# An antibody Fv against a Bacillus DUF3221 protein

The surface this antibody covered was a patchwork of loops, helices and strands on a DUF3221 domain-containing protein from Bacillus, with acidic side chains scattered among hydrophobic ones. Every structure and outcome here came from computation, not experiment.

Target: MLLSGCGYKEGDTFIVKENITGGKSIEAYQEAVEEANKDGTLDVGGDIQSVFKGDKVMFLEENKDKGFVLVQYLDGAYEDEQVWIPEEVFKYAVEK

Starting Fv: VH: QVQLVQSGAEMKKPGSSVKVSCKASGGHFSLHATDWVRQAPGQGLEWMGGIFPISGITKYAEKFQGRLTITADRATNTAYMELSSLRFEDTAIYYCARDIHLFVIIDVFDYWGQGTLVTVSS VL: DIVMTQSPLSLPVTPGEPASISCRSNQSSPKSKGNKNINWYLQRPGQSPQVLIYFLSRRFPGVPDRFSGSGSGTDFTLKISRVEAEDVGVYYCMQALKKSVTFGPGTKVDIK

Computed backbone of the complex, before any changes:
């Protein structure tokens, strides 16, 4: 899945339409995915966190070099927490 | 809504094989892992293995390696398990279950099929 | 291999009273981010399992707040603050770690 350009502005809000995951840091997410590619299961909890269908999130920033976006939960059990999500995954799983 | 519908009950003899299907609807089948869990009569749940259809990644409990094959048909949104060299102790209800997360394997099962009874008897 | 145990294996309950189910794993994951990948499932009589709690303490959407999960290390607990008649069934803890998924033996919750 190829990245398209990120057109989001800080403060844009989205509703999550599919359950996905994010990392507390880009490095934590990348390391966890690399382990999952070897072990077949992504370990969650700690540095990896679910973003659930129906959650409302706010776009904060983009890391264009690594292809991640930072979002903040606006509701739910994780309200006010922040996670990094691959841009291609985020774009697929959310709607304004 | 997401629904997993399994094939019907099977009566099998020792030494034969069984193939159980699990058809998904209402979701993104290829982007969720599908796992298989069985339950022998009066017993608890036993994880068998799973497949992530878009990548083809499979994993199997060590107990079933060599006898269990899990496959997926993305065109029909159907996962399959095939268990060979059946024994009496393979008599169980076999469930398919969907991993909750898109794009990753987390092993949290949000939707389950209705179960398929496989009876192994001579 | 992960071995999960549960205590008690049978739990007669009175509606309105609290209930507690313990789960123990033989394997700690100090280098894994996921000793919190503990799930709880309920299987009501004649039904497929359903998830109640995932990632140690998170309630699945629609699960009543009388259910809570907790724990650390290798010891985990499911609590029901006030048991209702609909809560009967078998409760399974489950741990996913590396390429292995293991259910506990189950705790049968039944009305006295």
């Amino acid at each position: 899945m190829l990245l398209s350009g990120c057109g989001y502005k800080e403060g844009d809000t989205f509703i999550v339409k599919e359950n996905i995951t994010g990392g507390k840091s880009i490095e934590a997410y990348q390391e966890a995915v690399e382990e999952a590619n070897k072990d077949g299961t992504l370990d969650v909890g700690g540095d990896i966190q679910s973003v659930f269908k129906g959650d409302k999130v706010m776009f904060l920033e983009e890391n264009k070099d690594k292809g991640f976006v930072l979002v903040q939960y606006l509701d739910g059990a994780y309200e006010d927490e922040q996670v990094w999500i691959p841009e291609e995954v985020f774009k697929y799983a959310v709607e304004k | 809504q997401v629904q997993l519908v399994q094939s019907g009950a099977e009566m099998k003899k020792p030494g034969s094989s069984v193939k159980v299907s699990c058809k998904a609807s209402g979701g993104h089948f290829s982007l969720h892992a599908t796992d298989w869990v069985r339950q022998a009569p009066g017993q608890g749940l036993e994880w068998m293995g799973g497949i992530f259809p878009i990548s083809g990644i499979t994993k199997y409990a060590e107990k079933f390696q060599g006898r269990l094959t899990i496959t997926a048909d993305r065109a029909t949104n159907t996962a399959y398990m095939e268990l060979s060299s059946l024994r009496f102790e393979d008599t169980a209800i076999y469930y398919c279950a969907r991993d909750i997360h898109l794009f990753v394997i987390i092993d949290v099962f949000d939707y389950w099929g209705q179960g398929t009874l496989v009876t192994v008897s001579s | 291999d992960i071995v999960m145990t549960q205590s008690p294996l049978s739990l007669p309950v009175t509606p309105g009273e609290p209930a507690s189910i313990s789960c123990r794993s033989n394997q700690s994951s100090p280098k894994s981010k996921g000793n919190k990948n503990i799930n709880w499932y309920l299987q009501r009589p004649g039904q497929s399992p359903q998830v109640l709690i995932y990632f140690l303490s998170r309630r699945f959407p629609g699960v009543p707040d009388r259910f809570s999960g907790s724990g650390s290390g290798t010891d985990f607990t499911l609590k029901i603050s006030r048991v209702e008649a609909e809560d009967v069934g078998v409760y399974y803890c489950m741990q996913a770690l590396k390429k292995s998924v293991t259910f506990g033996p189950g705790t049968k919750v039944d009305i006295k």

Numbering runs sequentially along each chain. Binder residues are marked heavy or light; all others are the target's.

At the start, CDR-H3 lay against Glu18 to Ile20, Gly40 to Val44, and the helical Val89 and Tyr92, while the light chain reached Asp39, Thr41, Val44 and Phe52. Each mutant was built on the best design so far, the incumbent, and compared with it.

## 1. Heavy Ile57→Thr

Heavy Ile57, in CDR-H2, had no lasting contact with the target. The prediction was that this swap left binding about unchanged, so the incumbent stayed. Threonine made no contact either, leaving its hydroxyl nothing on the target to bond with.

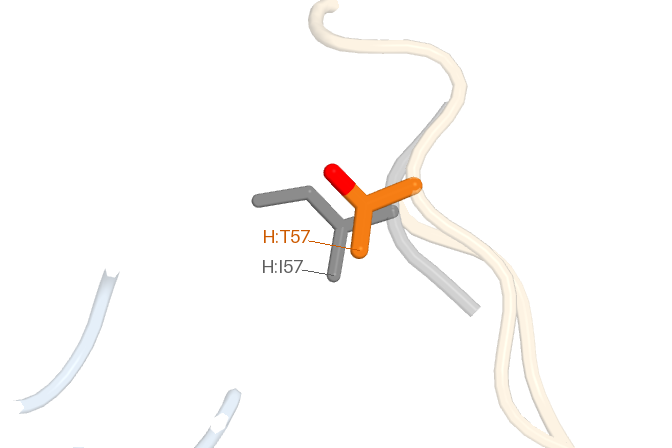
Heavy Ile57→Thr, with the old side chain gray and the new orange; target residues, blue in these close-ups, are too distant to appear. Only one of the repeated predictions is pictured each time, with dashes for its possible hydrogen bonds; the text goes by what most predictions agree on, which may be fewer bonds.

## 2. Heavy His28→Asn + light Ile38→Leu

Heavy His28, in CDR-H1, leaned on Glu18 and hydrogen-bonded to it; light Ile38, in CDR-L1, lay off the interface. The mutant was predicted to engage the target more strongly, and both swaps were kept. The asparagine touched and hydrogen-bonded to Tyr92 instead, the leucine made no contact, and light Phe55 picked up Ser50. Neither swap could be credited alone.

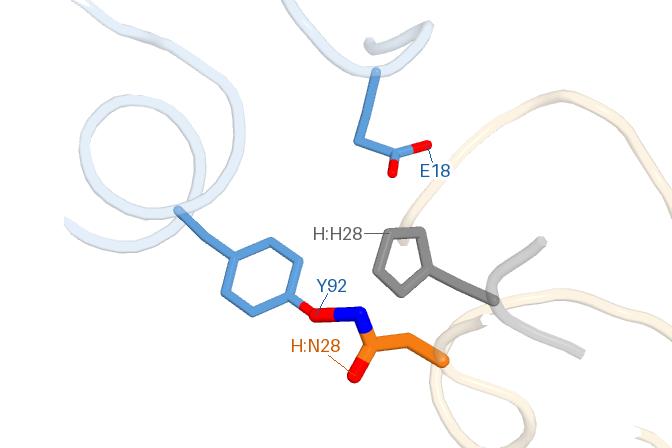
Heavy His28→Asn with the target's Glu18 and Tyr92.

## 3. Light Arg58→Tyr

Light Arg58, in CDR-L2, rested against Phe52 and formed a salt bridge with Asp55. The computed outlook for binding was negative, and arginine stayed. Tyrosine only grazed Tyr78, the pose shifted, and light Phe55 lost Ser50 and Phe52. A neutral ring probably could not replace a flexible cation that served both an aromatic and an acidic neighbor.

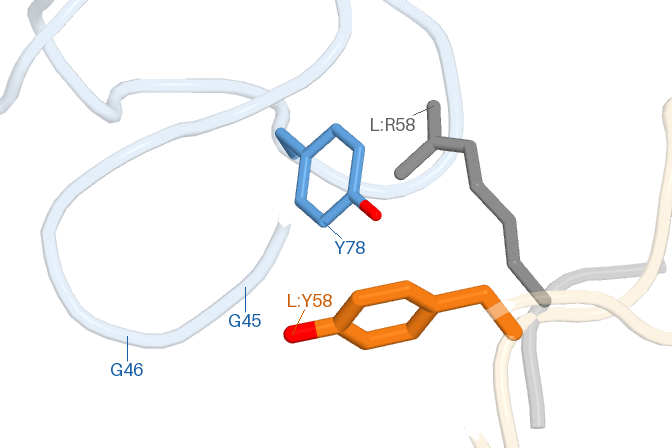
Light Arg58→Tyr with the target's Gly45, Gly46 and Tyr78.

## 4. Light Asn35→Arg

Light Asn35, in CDR-L1, just brushed Val44. With arginine, predicted affinity decreased, and the swap was dropped. The new side chain skimmed Val44 and Gly45, apparently adding bulk and charge without finding a partner.

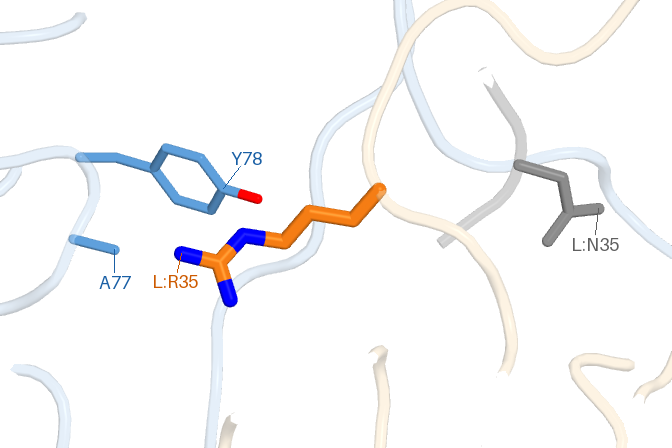
Light Asn35→Arg with the target's Ala77 and Tyr78.

## 5. Heavy Phe52→Leu

Heavy Phe52, in CDR-H2, held no regular target contact. The mutant was modelled as a stronger binder and became the incumbent. Leucine made no such contact either, so the contacts did not explain the gain.

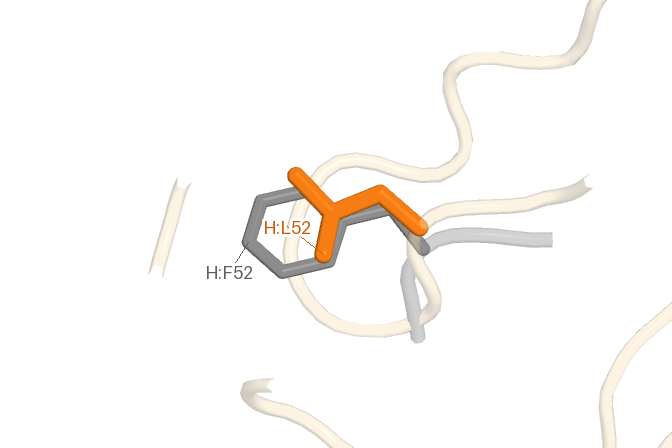
Heavy Phe52→Leu, with no target residue near enough to draw.

## 6. Heavy His101→Thr

Heavy His101, in CDR-H3, lay against Asn19, Ile20 and Ser50, hydrogen-bonding to the last. Predicted affinity rose, and the swap was carried forward. Threonine kept only Ile20, while heavy Leu102 traded Tyr92 for Ala93. Perhaps the smaller side chain let the loop settle better, outweighing the lost hydrogen bond.

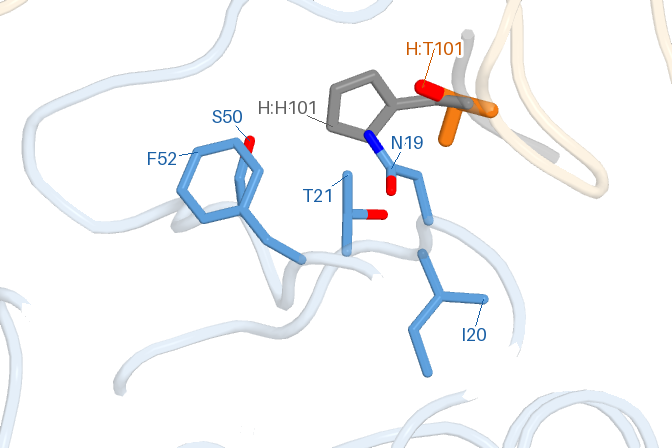
Heavy His101→Thr with the target's Asn19, Ile20, Thr21, Ser50 and Phe52.

## 7. Heavy Ile105→Leu + light Arg58→Leu

Heavy Ile105, in CDR-H3, touched Gly40 and Thr41 and paired backbones with Leu42; light Arg58 held Phe52 and Asp55. The pair was expected to weaken binding greatly and was discarded. Heavy Leu105 lost only Thr41. Light Leu58 kept Phe52 but could not pair with Asp55, and light Lys98 lost its salt bridge to Asp39. The missing charge was a plausible culprit, though the swaps were not separated.

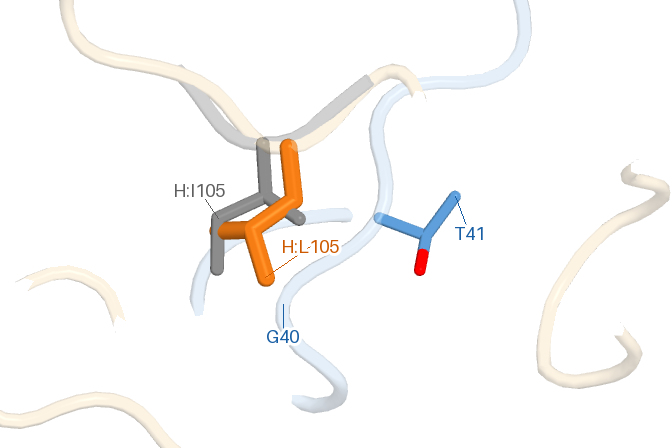
Heavy Ile105→Leu with the target's Gly40 and Thr41.

## 8. Heavy Ile57→Thr

By now heavy Ile57 rested against the helical Asn37. In the model, the mutant engaged the target about as strongly as the incumbent, which stayed. Threonine scarcely reached Asn37, light Phe55 gained Ser50, and light Lys98 exchanged its Asp39 salt bridge for a backbone hydrogen bond to Asp43. The Asn37 contact seemed worth little.

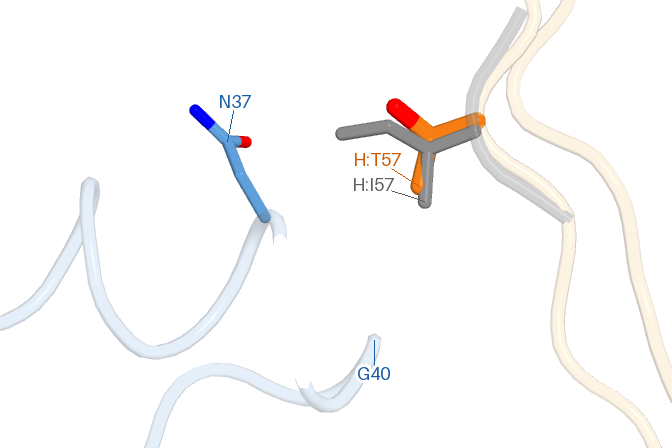
Heavy Ile57→Thr with the target's Asn37 and Gly40.

## 9. Light Ser32→Lys

Light Ser32, in CDR-L1, made glancing contact with Asp43. The predicted outlook for binding was neutral, and serine stayed. Lysine brushed Gly46 without pairing with an acid, and light Lys98 lost its Asp39 bridge. Extra positive charge alone appeared to buy nothing.

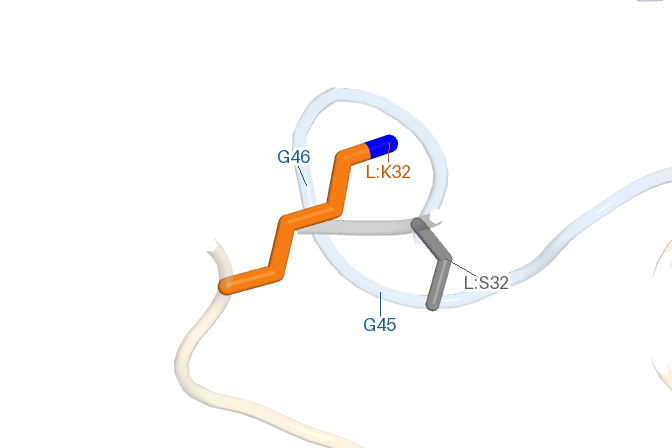
Light Ser32→Lys with the target's Gly45 and Gly46.

## 10. Heavy Phe103→Trp

Heavy Phe103, in CDR-H3, sat against Val89 and Tyr92. Computed affinity roughly held, and the swap was not adopted. Tryptophan covered Glu88 and Val89, while heavy Leu102 regained Tyr92. The larger ring seemingly just redistributed contacts.

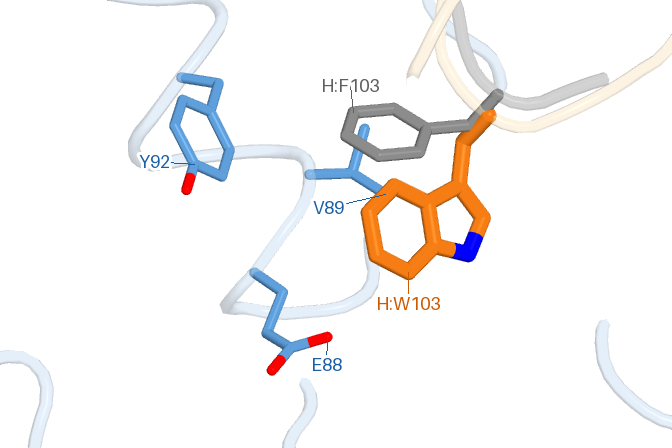
Heavy Phe103→Trp with the target's Glu88, Val89 and Tyr92.

## 11. Light Arg58→Glu

This swap reversed the charge of light Arg58, partner to Phe52 and Asp55. The mutant was predicted to be a far weaker binder and was rejected. Glutamate still touched Phe52, but the Asp55 bridge vanished, as did that between light Lys98 and Asp39. An acid near Asp55 probably turned attraction into repulsion.

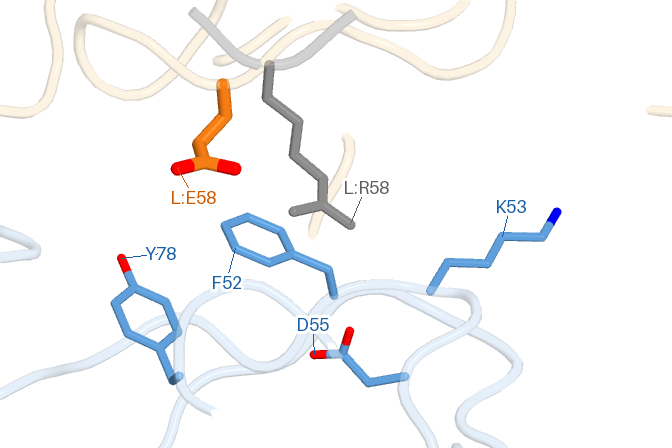
Light Arg58→Glu with the target's Phe52, Lys53, Asp55 and Tyr78.

## 12. Heavy Val104→Trp + light Tyr54→Val

Heavy Val104, in CDR-H3, contacted Leu42, and the framework residue light Tyr54 contacted Phe52. Predicted affinity fell, and neither swap survived. Tryptophan added Val33 and Ala36, valine kept Phe52, and CDR-H3 gained backbone hydrogen bonds. However, heavy Asp107 lost its bond to Thr41, heavy Ile57 lost Asn37, and heavy Leu102 exchanged Ala93 for Tyr92. Either crowding by the new ring or removal of the old one could have been responsible.

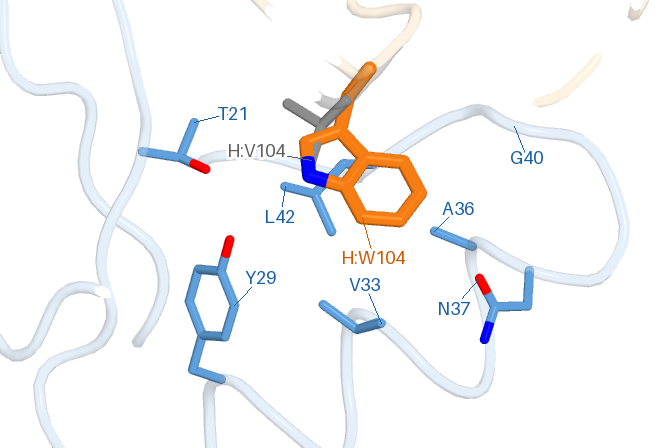
Heavy Val104→Trp with nearby target residues, including Val33, Ala36 and Leu42.

## 13. Light Asn35→Asp

Light Asn35 still only skimmed Val44. The prediction was that aspartate strengthened binding, and this mutant became the incumbent. Light Asp35 nestled against Val44 and Tyr78, hydrogen-bonding to Ser50's backbone and side chain, and to Tyr78 through both its own side chain and backbone. Light Lys31 also gained bonds to the backbones of Asp43 and Gly45. A short carboxylate accepts hydrogen bonds well, which probably suited these donors better than asparagine or arginine did.

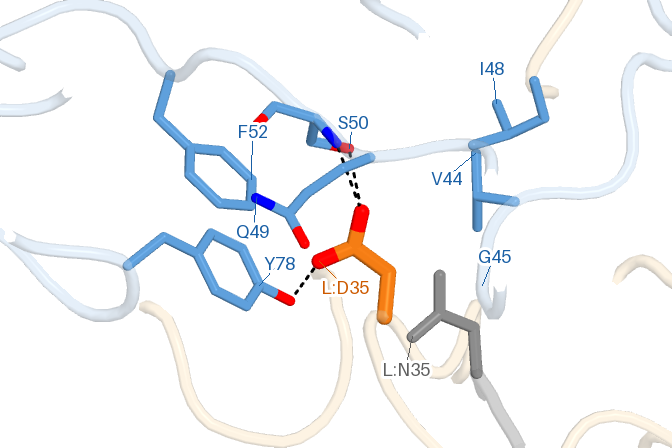
Light Asn35→Asp with nearby target residues, including Val44, Ser50 and Tyr78.

## 14. Heavy Phe103→Gly

This swap removed the ring of heavy Phe103 from Val89 and Tyr92. The mutant was computed to engage the target about as strongly as the incumbent, so phenylalanine stayed. Glycine hardly reached Val89; light Lys33 lost its backbone bond to Gly46, and light Arg58 its Asp55 bridge. With tryptophan and glycine both tolerated, the ring apparently contributed little.

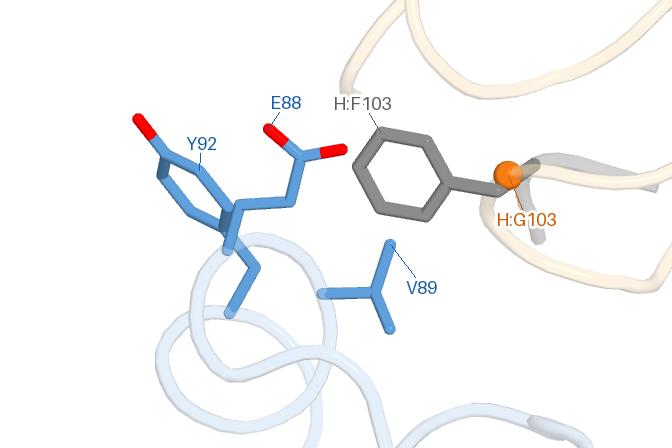
Heavy Phe103→Gly with the target's Glu88, Val89 and Tyr92.

## 15. Light Lys36→Tyr

Light Lys36, in CDR-L1, had no persistent target contact. The modelled outlook for binding was negative, and lysine stayed. Tyrosine made no contact either, but light Lys31 and light Lys33 lost their hydrogen bonds to the backbones of Asp43, Gly45 and Gly46. The swap may have disturbed the shape of CDR-L1.

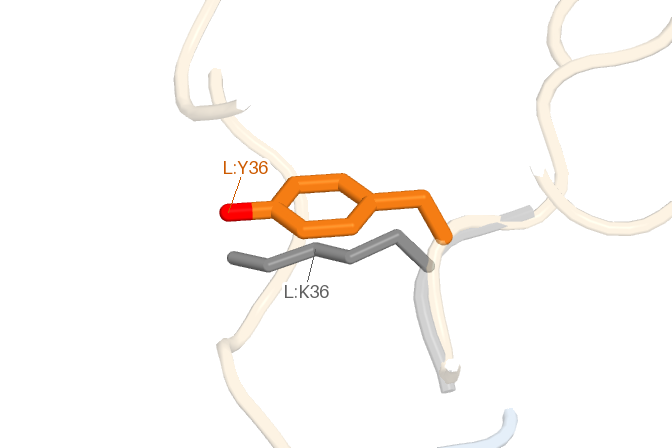
Light Lys36→Tyr, with no target residue near enough to draw.

## 16. Light Asp35→Asn + light Lys36→Tyr

Light Asp35 held Val44, Ser50 and Tyr78, while light Lys36 stayed clear of the target. Predicted affinity decreased sharply, and both swaps were dropped. Asparagine kept only a hydrogen bond to Tyr78, tyrosine touched nothing, and light Lys31 let go of Asp43 and Gly45. The tyrosine alone had cost less, suggesting that losing the carboxylate added to the damage.

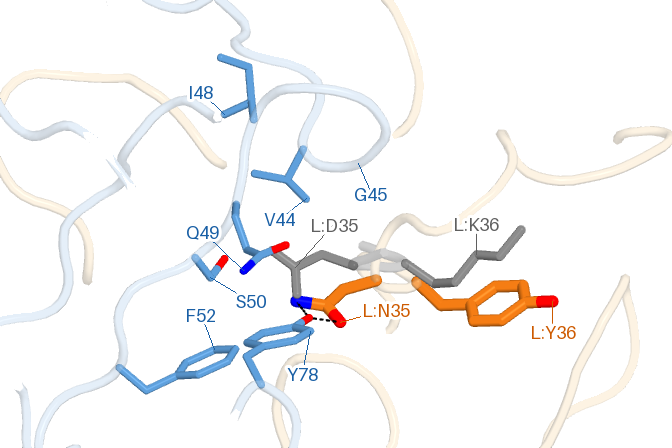
Light Asp35→Asn + light Lys36→Tyr with nearby target residues, including Val44, Ser50 and Tyr78.

## 17. Heavy Ile57→Thr

Heavy Ile57 still lay against Asn37. The mutant was predicted to be about as effective a binder, leaving the incumbent in place. Threonine, similarly branched, kept that contact. Light Arg58 lost its Asp55 bridge, again at no evident cost, so that bridge alone may not explain the preference for arginine.

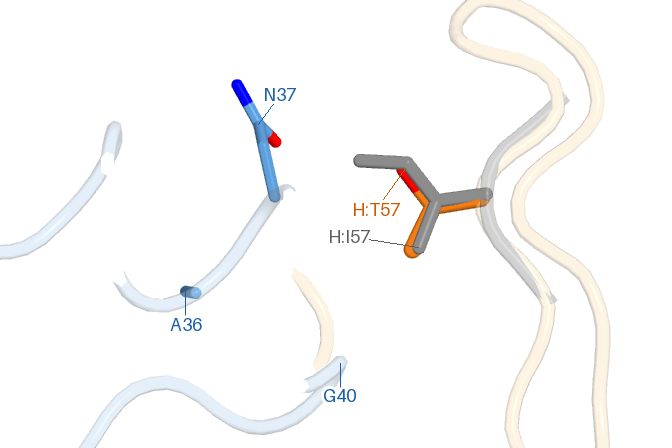
Heavy Ile57→Thr with the target's Ala36, Asn37 and Gly40.

## 18. Light Asp35→Phe + light Arg58→Asp

Light Asp35 was bonded to Ser50 and Tyr78, and light Arg58 held Phe52 and Asp55. Expected affinity fell steeply, and the pair was rejected. The mutant could not be placed reliably on the target, so its contacts were unknown. Removing the carboxylate and putting an acid near Asp55 may both have hurt.

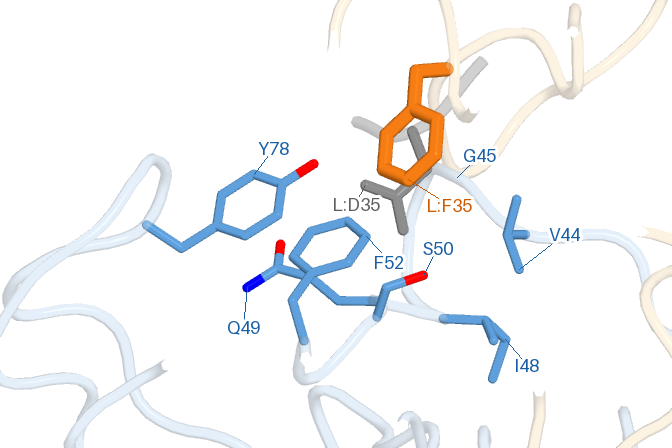
Light Asp35→Phe, laid onto the earlier design's pose, with target residues including Val44, Ser50 and Tyr78.

## The best design and what the target wants

The best design was mutant 13, carrying heavy His28→Asn + heavy Phe52→Leu + heavy His101→Thr + light Asn35→Asp + light Ile38→Leu. It was predicted to bind far better than the start, with a confidently modelled interface, although heavy Asn28's contact with Tyr92 did not persist.

Final Fv: VH: QVQLVQSGAEMKKPGSSVKVSCKASGGNFSLHATDWVRQAPGQGLEWMGGILPISGITKYAEKFQGRLTITADRATNTAYMELSSLRFEDTAIYYCARDITLFVIIDVFDYWGQGTLVTVSS VL: DIVMTQSPLSLPVTPGEPASISCRSNQSSPKSKGDKNLNWYLQRPGQSPQVLIYFLSRRFPGVPDRFSGSGSGTDFTLKISRVEAEDVGVYYCMQALKKSVTFGPGTKVDIK

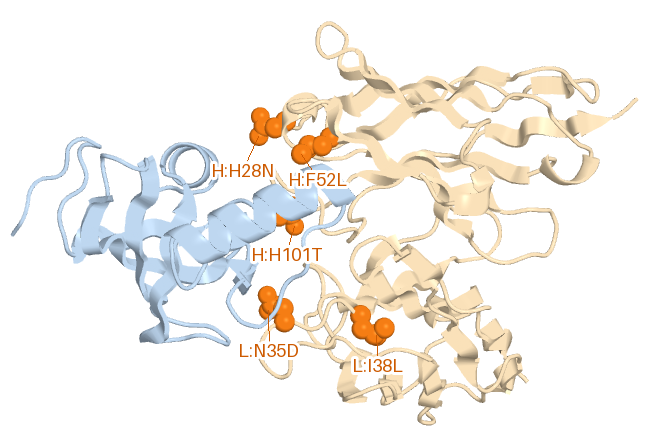
The final complex, with the target pale blue, the binder pale orange and side chains differing from the start as orange spheres.

The predictions favored a hydrophobic CDR-H3, with heavy Leu102 and heavy Ile105 pairing backbones with Asn19 and Leu42, and a small threonine at heavy 101 against Ile20. Heavy Lys59 and heavy Asp107 bonded to Thr41, and light Lys98 and light Lys99 met Asp39, though none of those four was varied. Leucine was preferred to phenylalanine at heavy 52, for unclear reasons, while heavy 57, heavy 103 and light 32 tolerated the swaps tried.

The clearest predicted preferences lay in the light chain: a short acid at light 35 to accept hydrogen bonds from Ser50 and Tyr78, arginine at light 58 beside Phe52 and Asp55, and lysine retained at light 36. The predictions argued against bulk at light 35, tyrosine at light 36 and, above all, an acid at light 58.